Substitutions in a minibinder against a molybdenum ABC transporter protein

The target was the molybdenum ABC transporter ATP-binding protein from Hyphomicrobiales.

Target sequence: MAIDIPVLAAIRAAGKTPVDATLAEAAAVLRSWGVNVRGIVQEEVDGVDGAKPTTQLRDVSDGSLMQISQDLGPNARGCRLDPGALAEATRRLETIVEGGADLLILNRFGRSESEGTGLRPIIENAILSGIPVLIAVRDEYIPAWDMFHEGMATWLPAETNAVLDWYRTTVAKPYTEAPAA

Starting binder sequence: MAIDKYGEPELRRLLRGFFKENPEFPVMETFRKVREYQADPGASPEFWARFGPKFDAYAAAQQ

Predicted starting complex, target first:
């Protein structure tokens, strides 16, 4: 009995490329087509009254915010996600994978993931459950990403239409209902 | 081996449970090896010597 090849795609998070906007827009469009898209994206929120910008995680299905980033001092470049908040987001994502989804969108493959923690177990469990995964990969961790997926992933351009085309040609199967064009 | 006994939904479920109890096995490498075995049962004999008996024991305990 054969296990199908995993459906796994990545977008490069290089430089000022707007990967967060791409993931969020693609999720919104797919959901408007009736696709059960779950997962999280990052958002940068400008500071108020001279405060440093903050980083938040947003659930793509209901828009809820999962975290406010911390100020790491005057020499930090922006803010960082709270490790405890990421652990809580991970627990939520585990429940999502157990319940199933048509597509799981994850905000980043980075240092934690290259070291075997963070969102990496979520990706693995989604693959084992047959749930398609789309994730952004930080430039400096592309070699770790390449080793991790064992040749079972593909790269997409950082463009909403590329994600939508990938979904329709690779993720969707022939069945009685298809997403609206 | 147990890998030969189960259809895809049950095999995926057993693999998910197996990795929780046996975290020393890299998930993606193991998944690739399982797919490889389905096309060529003789491939990667050193991997299967390590993985096969443990997965067989795990699957038997779930019956």
């Amino acid at each position: 009995m054969a296990i199908d090849i995993p459906v796994l795609a990545a977008i490069r998070a290089a430089g000022k490329t707007p990967v967060d906007a791409t993931l969020a827009e693609a999720a919104a469009v797919l959901r408007s087509w009736g696709v059960n898209v779950r997962g999280i994206v990052q958002e940068e929120v400008d500071g108020v009254d001279g405060a440093k910008p903050t980083t938040q995680l947003r659930d793509v299905s209901d828009g809820s915010l999962m975290q406010i980033s911390q100020d790491l001092g005057p020499n930090a470049r922006g803010c960082r996600l709270d490790p405890g908040a990421l652990a809580e987001a991970t627990r939520r994502l585990e429940t999502i994978v157990e319940g199933g989804a048509d597509l799981l969108i994850l905000n980043r493959f980075g240092r934690s993931e290259s070291e075997g923690t963070g969102l990496r177990p979520i990706i693995e469990n989604a693959i084992l459950s047959g749930i398609p995964v789309l994730i952004a990969v930080r430039d400096e961790y592309i070699p770790a990403w390449d080793m991790f997926h064992e040749g079972m992933a593909t790269w997409l351009p950082a463009e909403t239409n590329a994600v939508l085309d990938w979904y329709r040609t690779t993720v969707a199967k022939p069945y009685t209902e298809a997403p609206a064009a | 081996m147990a890998i030969d006994k189960y259809g895809e939904p049950e095999l995926r479920r057993l693999l998910r449970g197996f990795f929780k109890e046996n975290p020393e096995f890299p998930v993606m490498e193991t998944f690739r090896k399982v797919r490889e075995y389905q096309a060529d049962p003789g491939a990667s004999p050193e991997f299967w010597a390590r993985f096969g008996p443990k997965f067989d024991a795990y699957a038997a305990a779930q019956q």

All structures and binding outcomes here were computed, and none was checked by experiment.

1. R16E+F31L+V34A was made on the starting binder, the initial reference. R16 in helix 1 had touched target L128 and hydrogen-bonded to S129. In helix 2, F31 had covered target I3, P6, I127, L128 and M152, and V34 had grazed target I3. Following these substitutions, the complex was predicted to be less stable. E16 lost the hydrogen bond, L31 reached only target L128 and M152, and A34 met target M1. Thinner hydrophobic coverage and the missing bond were both plausible causes, and the reference stayed.

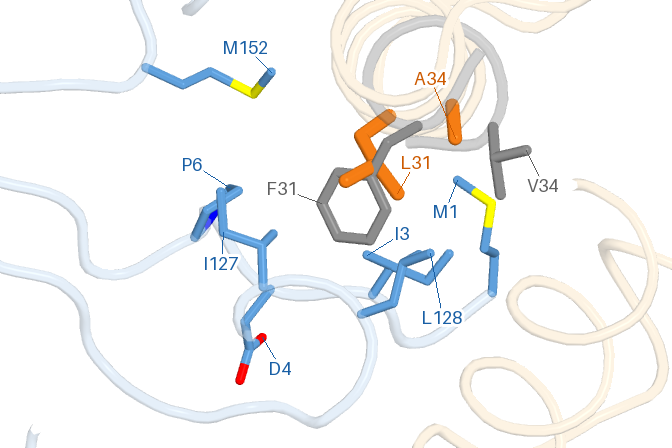
F31L+V34A near target I3, P6, L128 and M152, with old side chains gray, new ones orange and target residues blue. In every panel, a dashed line is a polar contact in that particular model; only those that persist from model to model count as bonds in the text.

2. P9E+E24G+P26S changed one helix 1 position and two loop positions, none in steady contact with the target. The mutant was annotated as a better binder by prediction and became the reference. The new residues made no steady contact either, but binder M28 traded target E124 for E150, and binder E29 no longer sat near that same acidic E150. Reduced charge repulsion or a changed loop shape may have helped, though no single substitution could be credited.

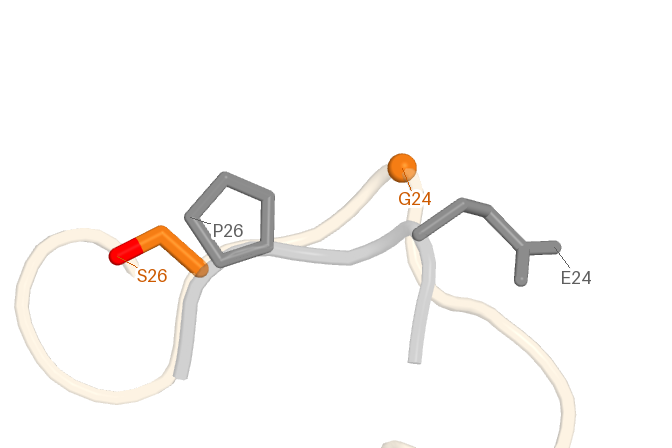
P26S+E24G, with no target residue near enough to draw.

3. T30F+Y58H+A59V altered positions in helices 2 and 3 that had no lasting target contact. Compared with the reference, the mutant showed a gain in predicted affinity and replaced it, carrying the earlier substitutions forward. The new side chains also stayed off the interface. Binder R35 gained a hydrogen bond to the backbone of target G151, and binder E8 no longer lay near the like-charged target D4, although some packing was lost. The benefit was presumably indirect.

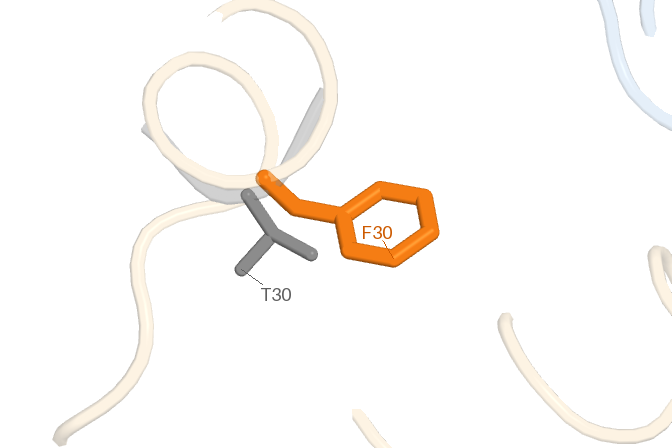
T30F, with no target residue within drawing range.

4. E21A+K33F+D56E changed one residue in each helix, none steadily touching the target. When these were introduced, predicted binding stayed about the same, and they were not kept. The new residues remained out of contact. Added packing elsewhere, including binder F30 against target I3 and binder F31 against target M152, brought no evident benefit.

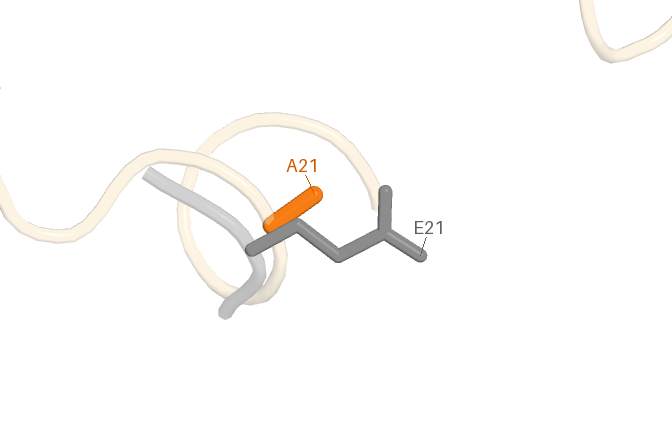
E21A, with no target residue close enough to show.

5. E8F+R12L+R32K replaced three charged residues. In helix 1, E8 had touched target A2, while R12 had lain against target I3, L128, S129 and G130 and hydrogen-bonded to the backbone of I127 and L128. R32 in helix 2 had formed a salt bridge with target E150. The upshot was worse predicted binding. F8 met target I3 and D4, L12 kept only target L128, and K32 touched target E150 and M152 without the bridge. A leucine side chain cannot donate hydrogen bonds, which probably contributed.

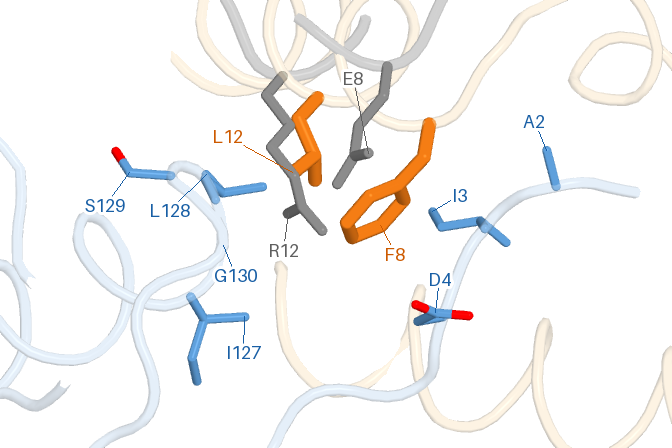
R12L+E8F beside target A2 to D4 and I127 to G130.

6. L15M+R32K+Y37L involved L15 in helix 1, which had grazed target I3 and L128, the salt-bridging R32, and Y37 in helix 2, which had rested on target M1. Under these substitutions, the modelled interface became weaker. M15 packed against both of leucine's neighbours and K32 kept the bridge, but L37 scarcely reached target M1. Binder R12 also lost its packing with target L128, and binder M28 with target E150. Several small packing losses may have added up.

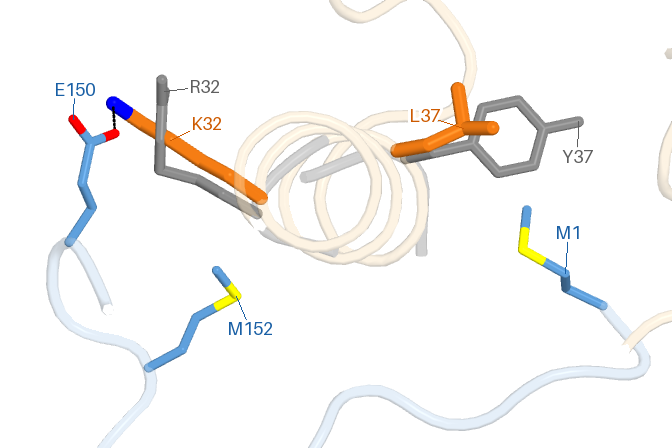
R32K+Y37L with target M1, E150 and M152.

7. E8W+R12T+R35Q replaced E8, next to target A2, and two arginines. R12 had bonded to the backbone of target I127 and L128, while R35 in helix 2 had bonded to that of target G151 and touched I5 and M152. After the change, the computed complex was far less stable. W8 lay on target S129 and G130, T12 on target S129, and Q35 on target M152. Both sets of backbone bonds were gone, suggesting that shorter polar residues lacked the necessary reach.

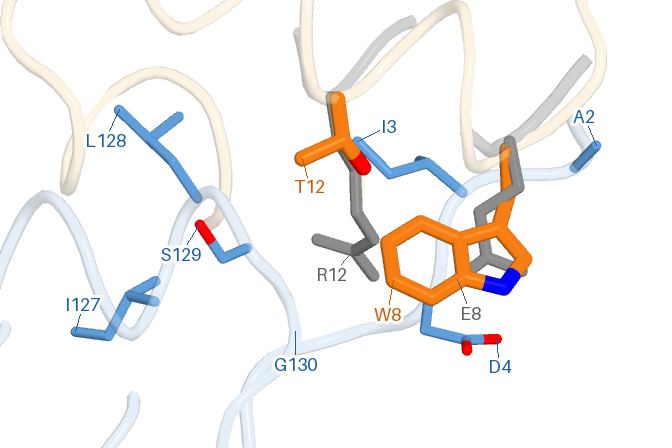
R12T+E8W among target A2 to D4 and I127 to G130.

8. G7D+M28R+R32Y changed a loop glycine that had skimmed target A2, the arginine paired with target E150, and M28 in helix 2, which had nestled among target I127, F148, H149, E150 and M152. The prediction marked this mutant as a far worse binder. It could not be placed reliably on the target, so its contacts were unknown. Burying a charge in methionine's largely hydrophobic site was one likely cost.

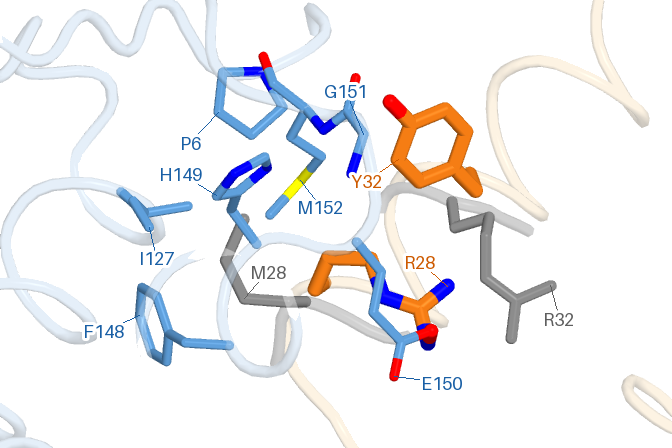
M28R+R32Y near target P6, I127 and F148 to M152.

9. I3F+S26D+M28E altered the same methionine and two loop residues. Binder I3 had touched target M1, and binder S26 had brushed target E150. Relative to the reference, the mutant showed a large loss of predicted affinity. No dependable bound arrangement emerged. Target E150 may have repelled the new acids, but the similar result with R28 pointed more broadly to a site unsuited to charge.

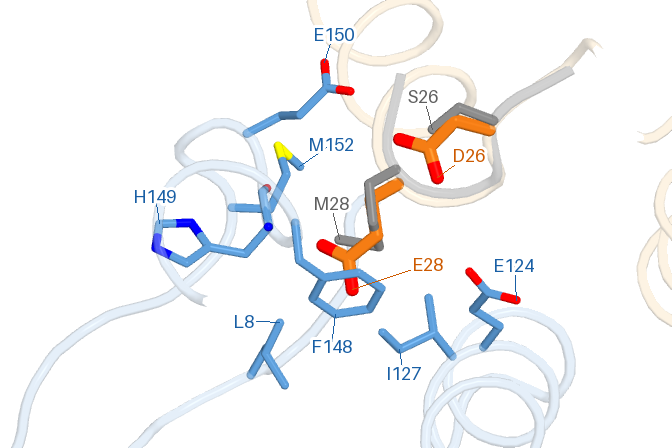
M28E+S26D laid onto the reference's pose, with target I127, F148, H149, E150 and M152.

10. E8N+S26P+V34L changed residues that had touched target A2, grazed E150 and touched M1, respectively. With these introduced, binding was expected to weaken. N8 added a hydrogen bond to the backbone of target A2, L34 stayed on target M1, and P26 had no steady partner. The contacts did not explain the decline.

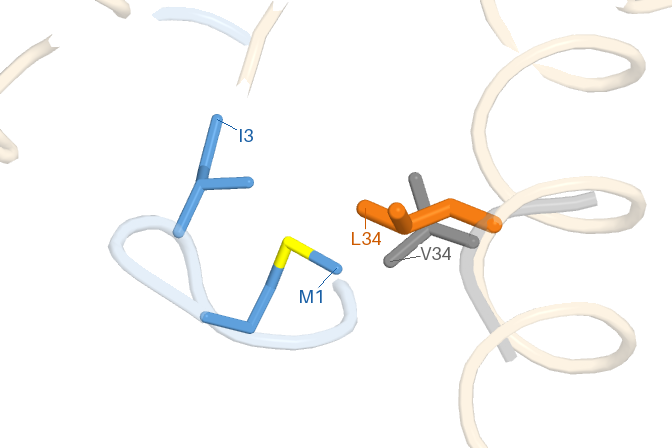
V34L next to target M1 and I3.

11. F19Y+F31H+R32I replaced F19 in helix 1, which had leaned on target L128, and F31, which had covered target I3, P6, I127 and L128, along with the arginine bridged to target E150. The result was far worse predicted binding. Y19 kept its contact, H31 exchanged target I3 for M152, and I32 touched target E150 and M152 without a charge pair. Binder R35 also lost its backbone bond. Greater polarity against hydrophobic residues and the missing polar links probably shared responsibility.

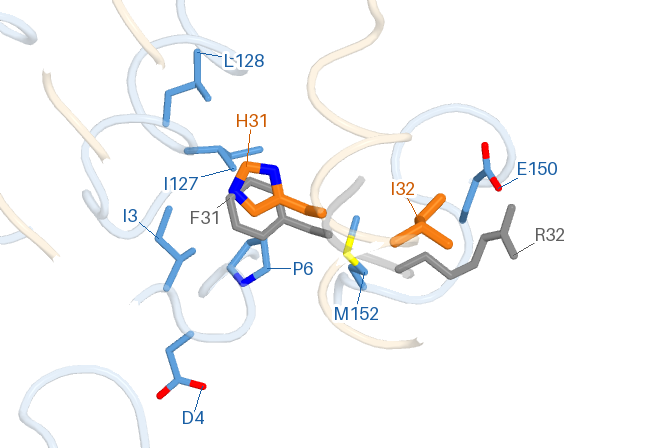
F31H+R32I with target I3, P6, I127, L128, E150 and M152.

12. R12V+R16N+Q38Y replaced both helix 1 arginines that had hydrogen-bonded to target I127 through S129, plus Q38 in helix 2, which had lightly touched target I3, D4 and I5. Under this set, the predicted interface weakened. V12 and N16 each touched only target L128. Y38 packed against target M1 and I5 and bonded to the backbone of target I3, apparently too little to offset the arginines' lost bonds.

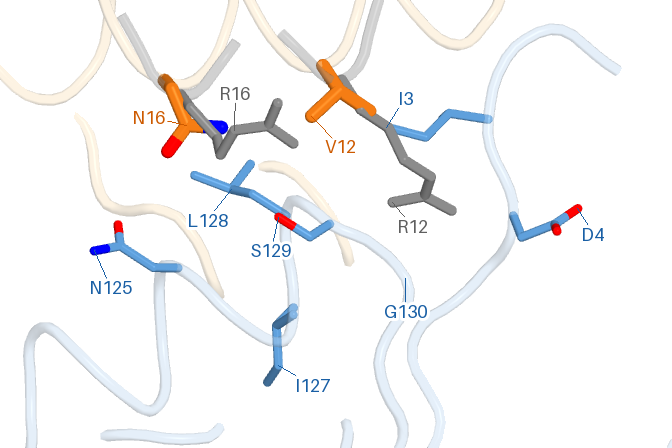
R12V+R16N near target I3, N125 and I127 to G130.

13. L15F+R16M+V27Q changed three residues around target L128. L15 had also grazed target I3, R16 had bonded to target S129, and V27 in helix 2 had touched target E124. Following these substitutions, the modelled complex was much less stable. The binder's placement was too uncertain to assign contacts. Crowding by phenylalanine, loss of a hydrogen-bond donor and added polarity at position 27 were all possible causes.

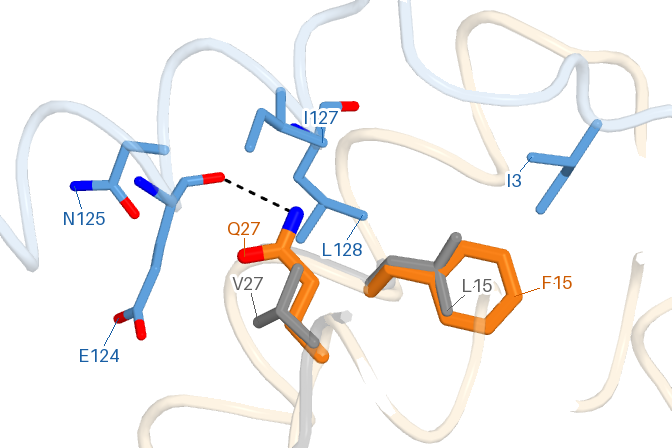
V27Q+L15F beside target I3, E124, N125, I127 and L128.

14. E8D+R12K+R16Y shortened the acid resting on target A2 and replaced the arginines bonded to target I127 through S129. The computed annotation was worse binding. D8 hardly reached target A2, K12 touched only target S129, and Y16 packed against and hydrogen-bonded to target N125. Lysine preserved the charge but not the backbone bonds, suggesting that arginine's branched array of donors mattered at position 12.

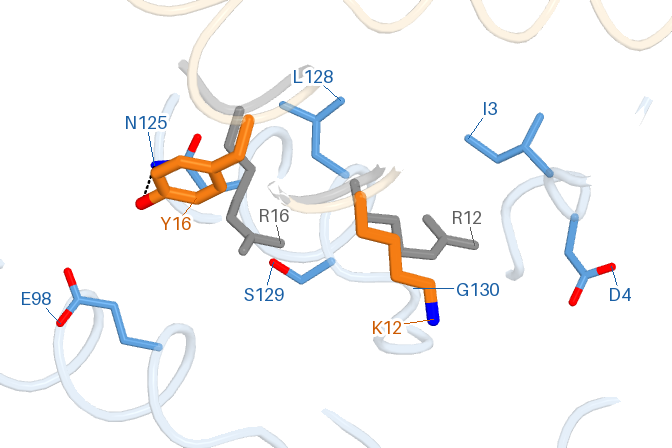
R12K+R16Y with target N125, L128, S129 and G130.

15. R12D+F19R+R35Y replaced the arginines bonded to the backbone of target I127, L128 and G151, and the phenylalanine on target L128. Against the reference, predicted affinity fell steeply. No trustworthy bound structure was obtained. An acid facing backbone carbonyls and a charge beside a leucine would both be unfavorable, but their effects could not be separated from that of R35Y.

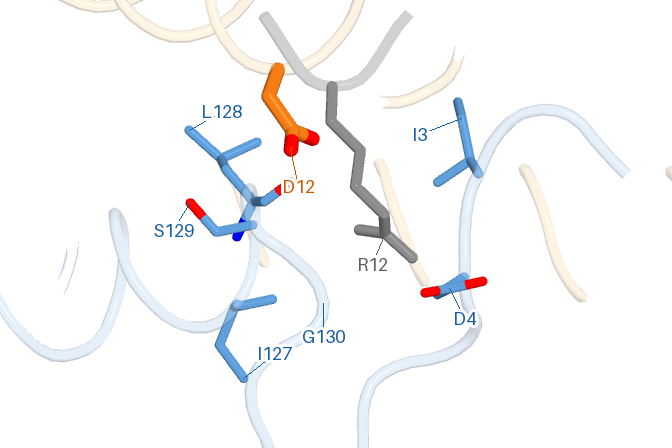
R12D near target I3, D4 and I127 to G130.

16. N22F+M28S+Q62R changed a loop residue and a helix 3 residue, neither in steady contact, and the methionine seated among target I127, F148 to E150, and M152. Once these were introduced, predicted binding weakened greatly. The binder shifted, with S28 bonding to the backbone of target F148 and touching E150, while binder R35 left target M152. F22 and R62 stayed off the interface. Serine was probably too small to fill the site.

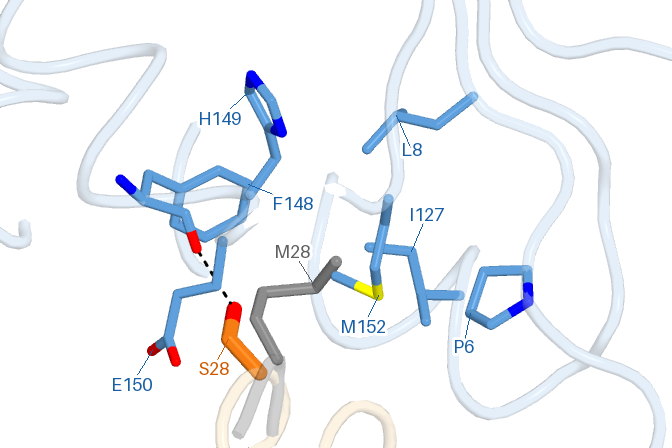
M28S among target I127, F148, H149, E150 and M152.

The best design overall was mutant 3, carrying P9E+E24G+P26S+T30F+Y58H+A59V. It was predicted to bind far better than the start, with a confidently modelled interface.

Final binder sequence: MAIDKYGEEELRRLLRGFFKENPGFSVMEFFRKVREYQADPGASPEFWARFGPKFDAHVAAQQ

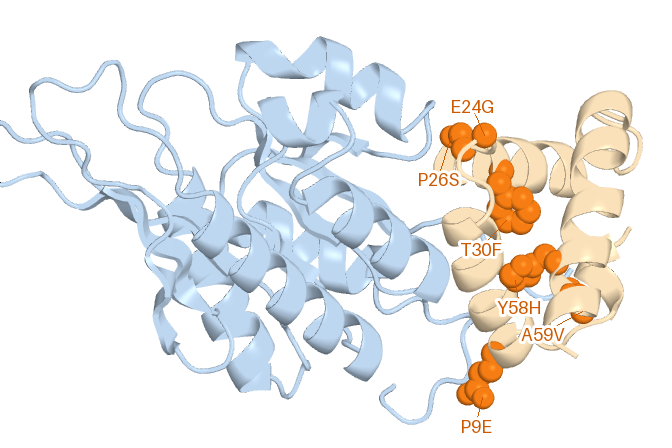
The whole final complex, with the target pale blue, the binder pale orange and side chains that differ from the start as orange spheres.

For this target, the predictions favored hydrophobic packing flanked by arginines. Binder M28 filled the site formed by target I127, F148, H149, E150 and M152, and binder F31 spanned target I3, P6, I127 and L128. Nonpolar binder F19 and V27 added cover over target L128. Around them, R12 and R35 bonded to the target backbone, R16 bonded to target S129, and R32 paired with target E150.

The predictions disfavored mutants with a charged or small residue at binder position 28, a smaller or more polar one at 31, or a replacement for any of those arginines, even lysine at 12 or 32. Because substitutions always came in groups, these preferences remained inferences. Both predicted gains came from keeping the contact residues and changing positions outside the interface.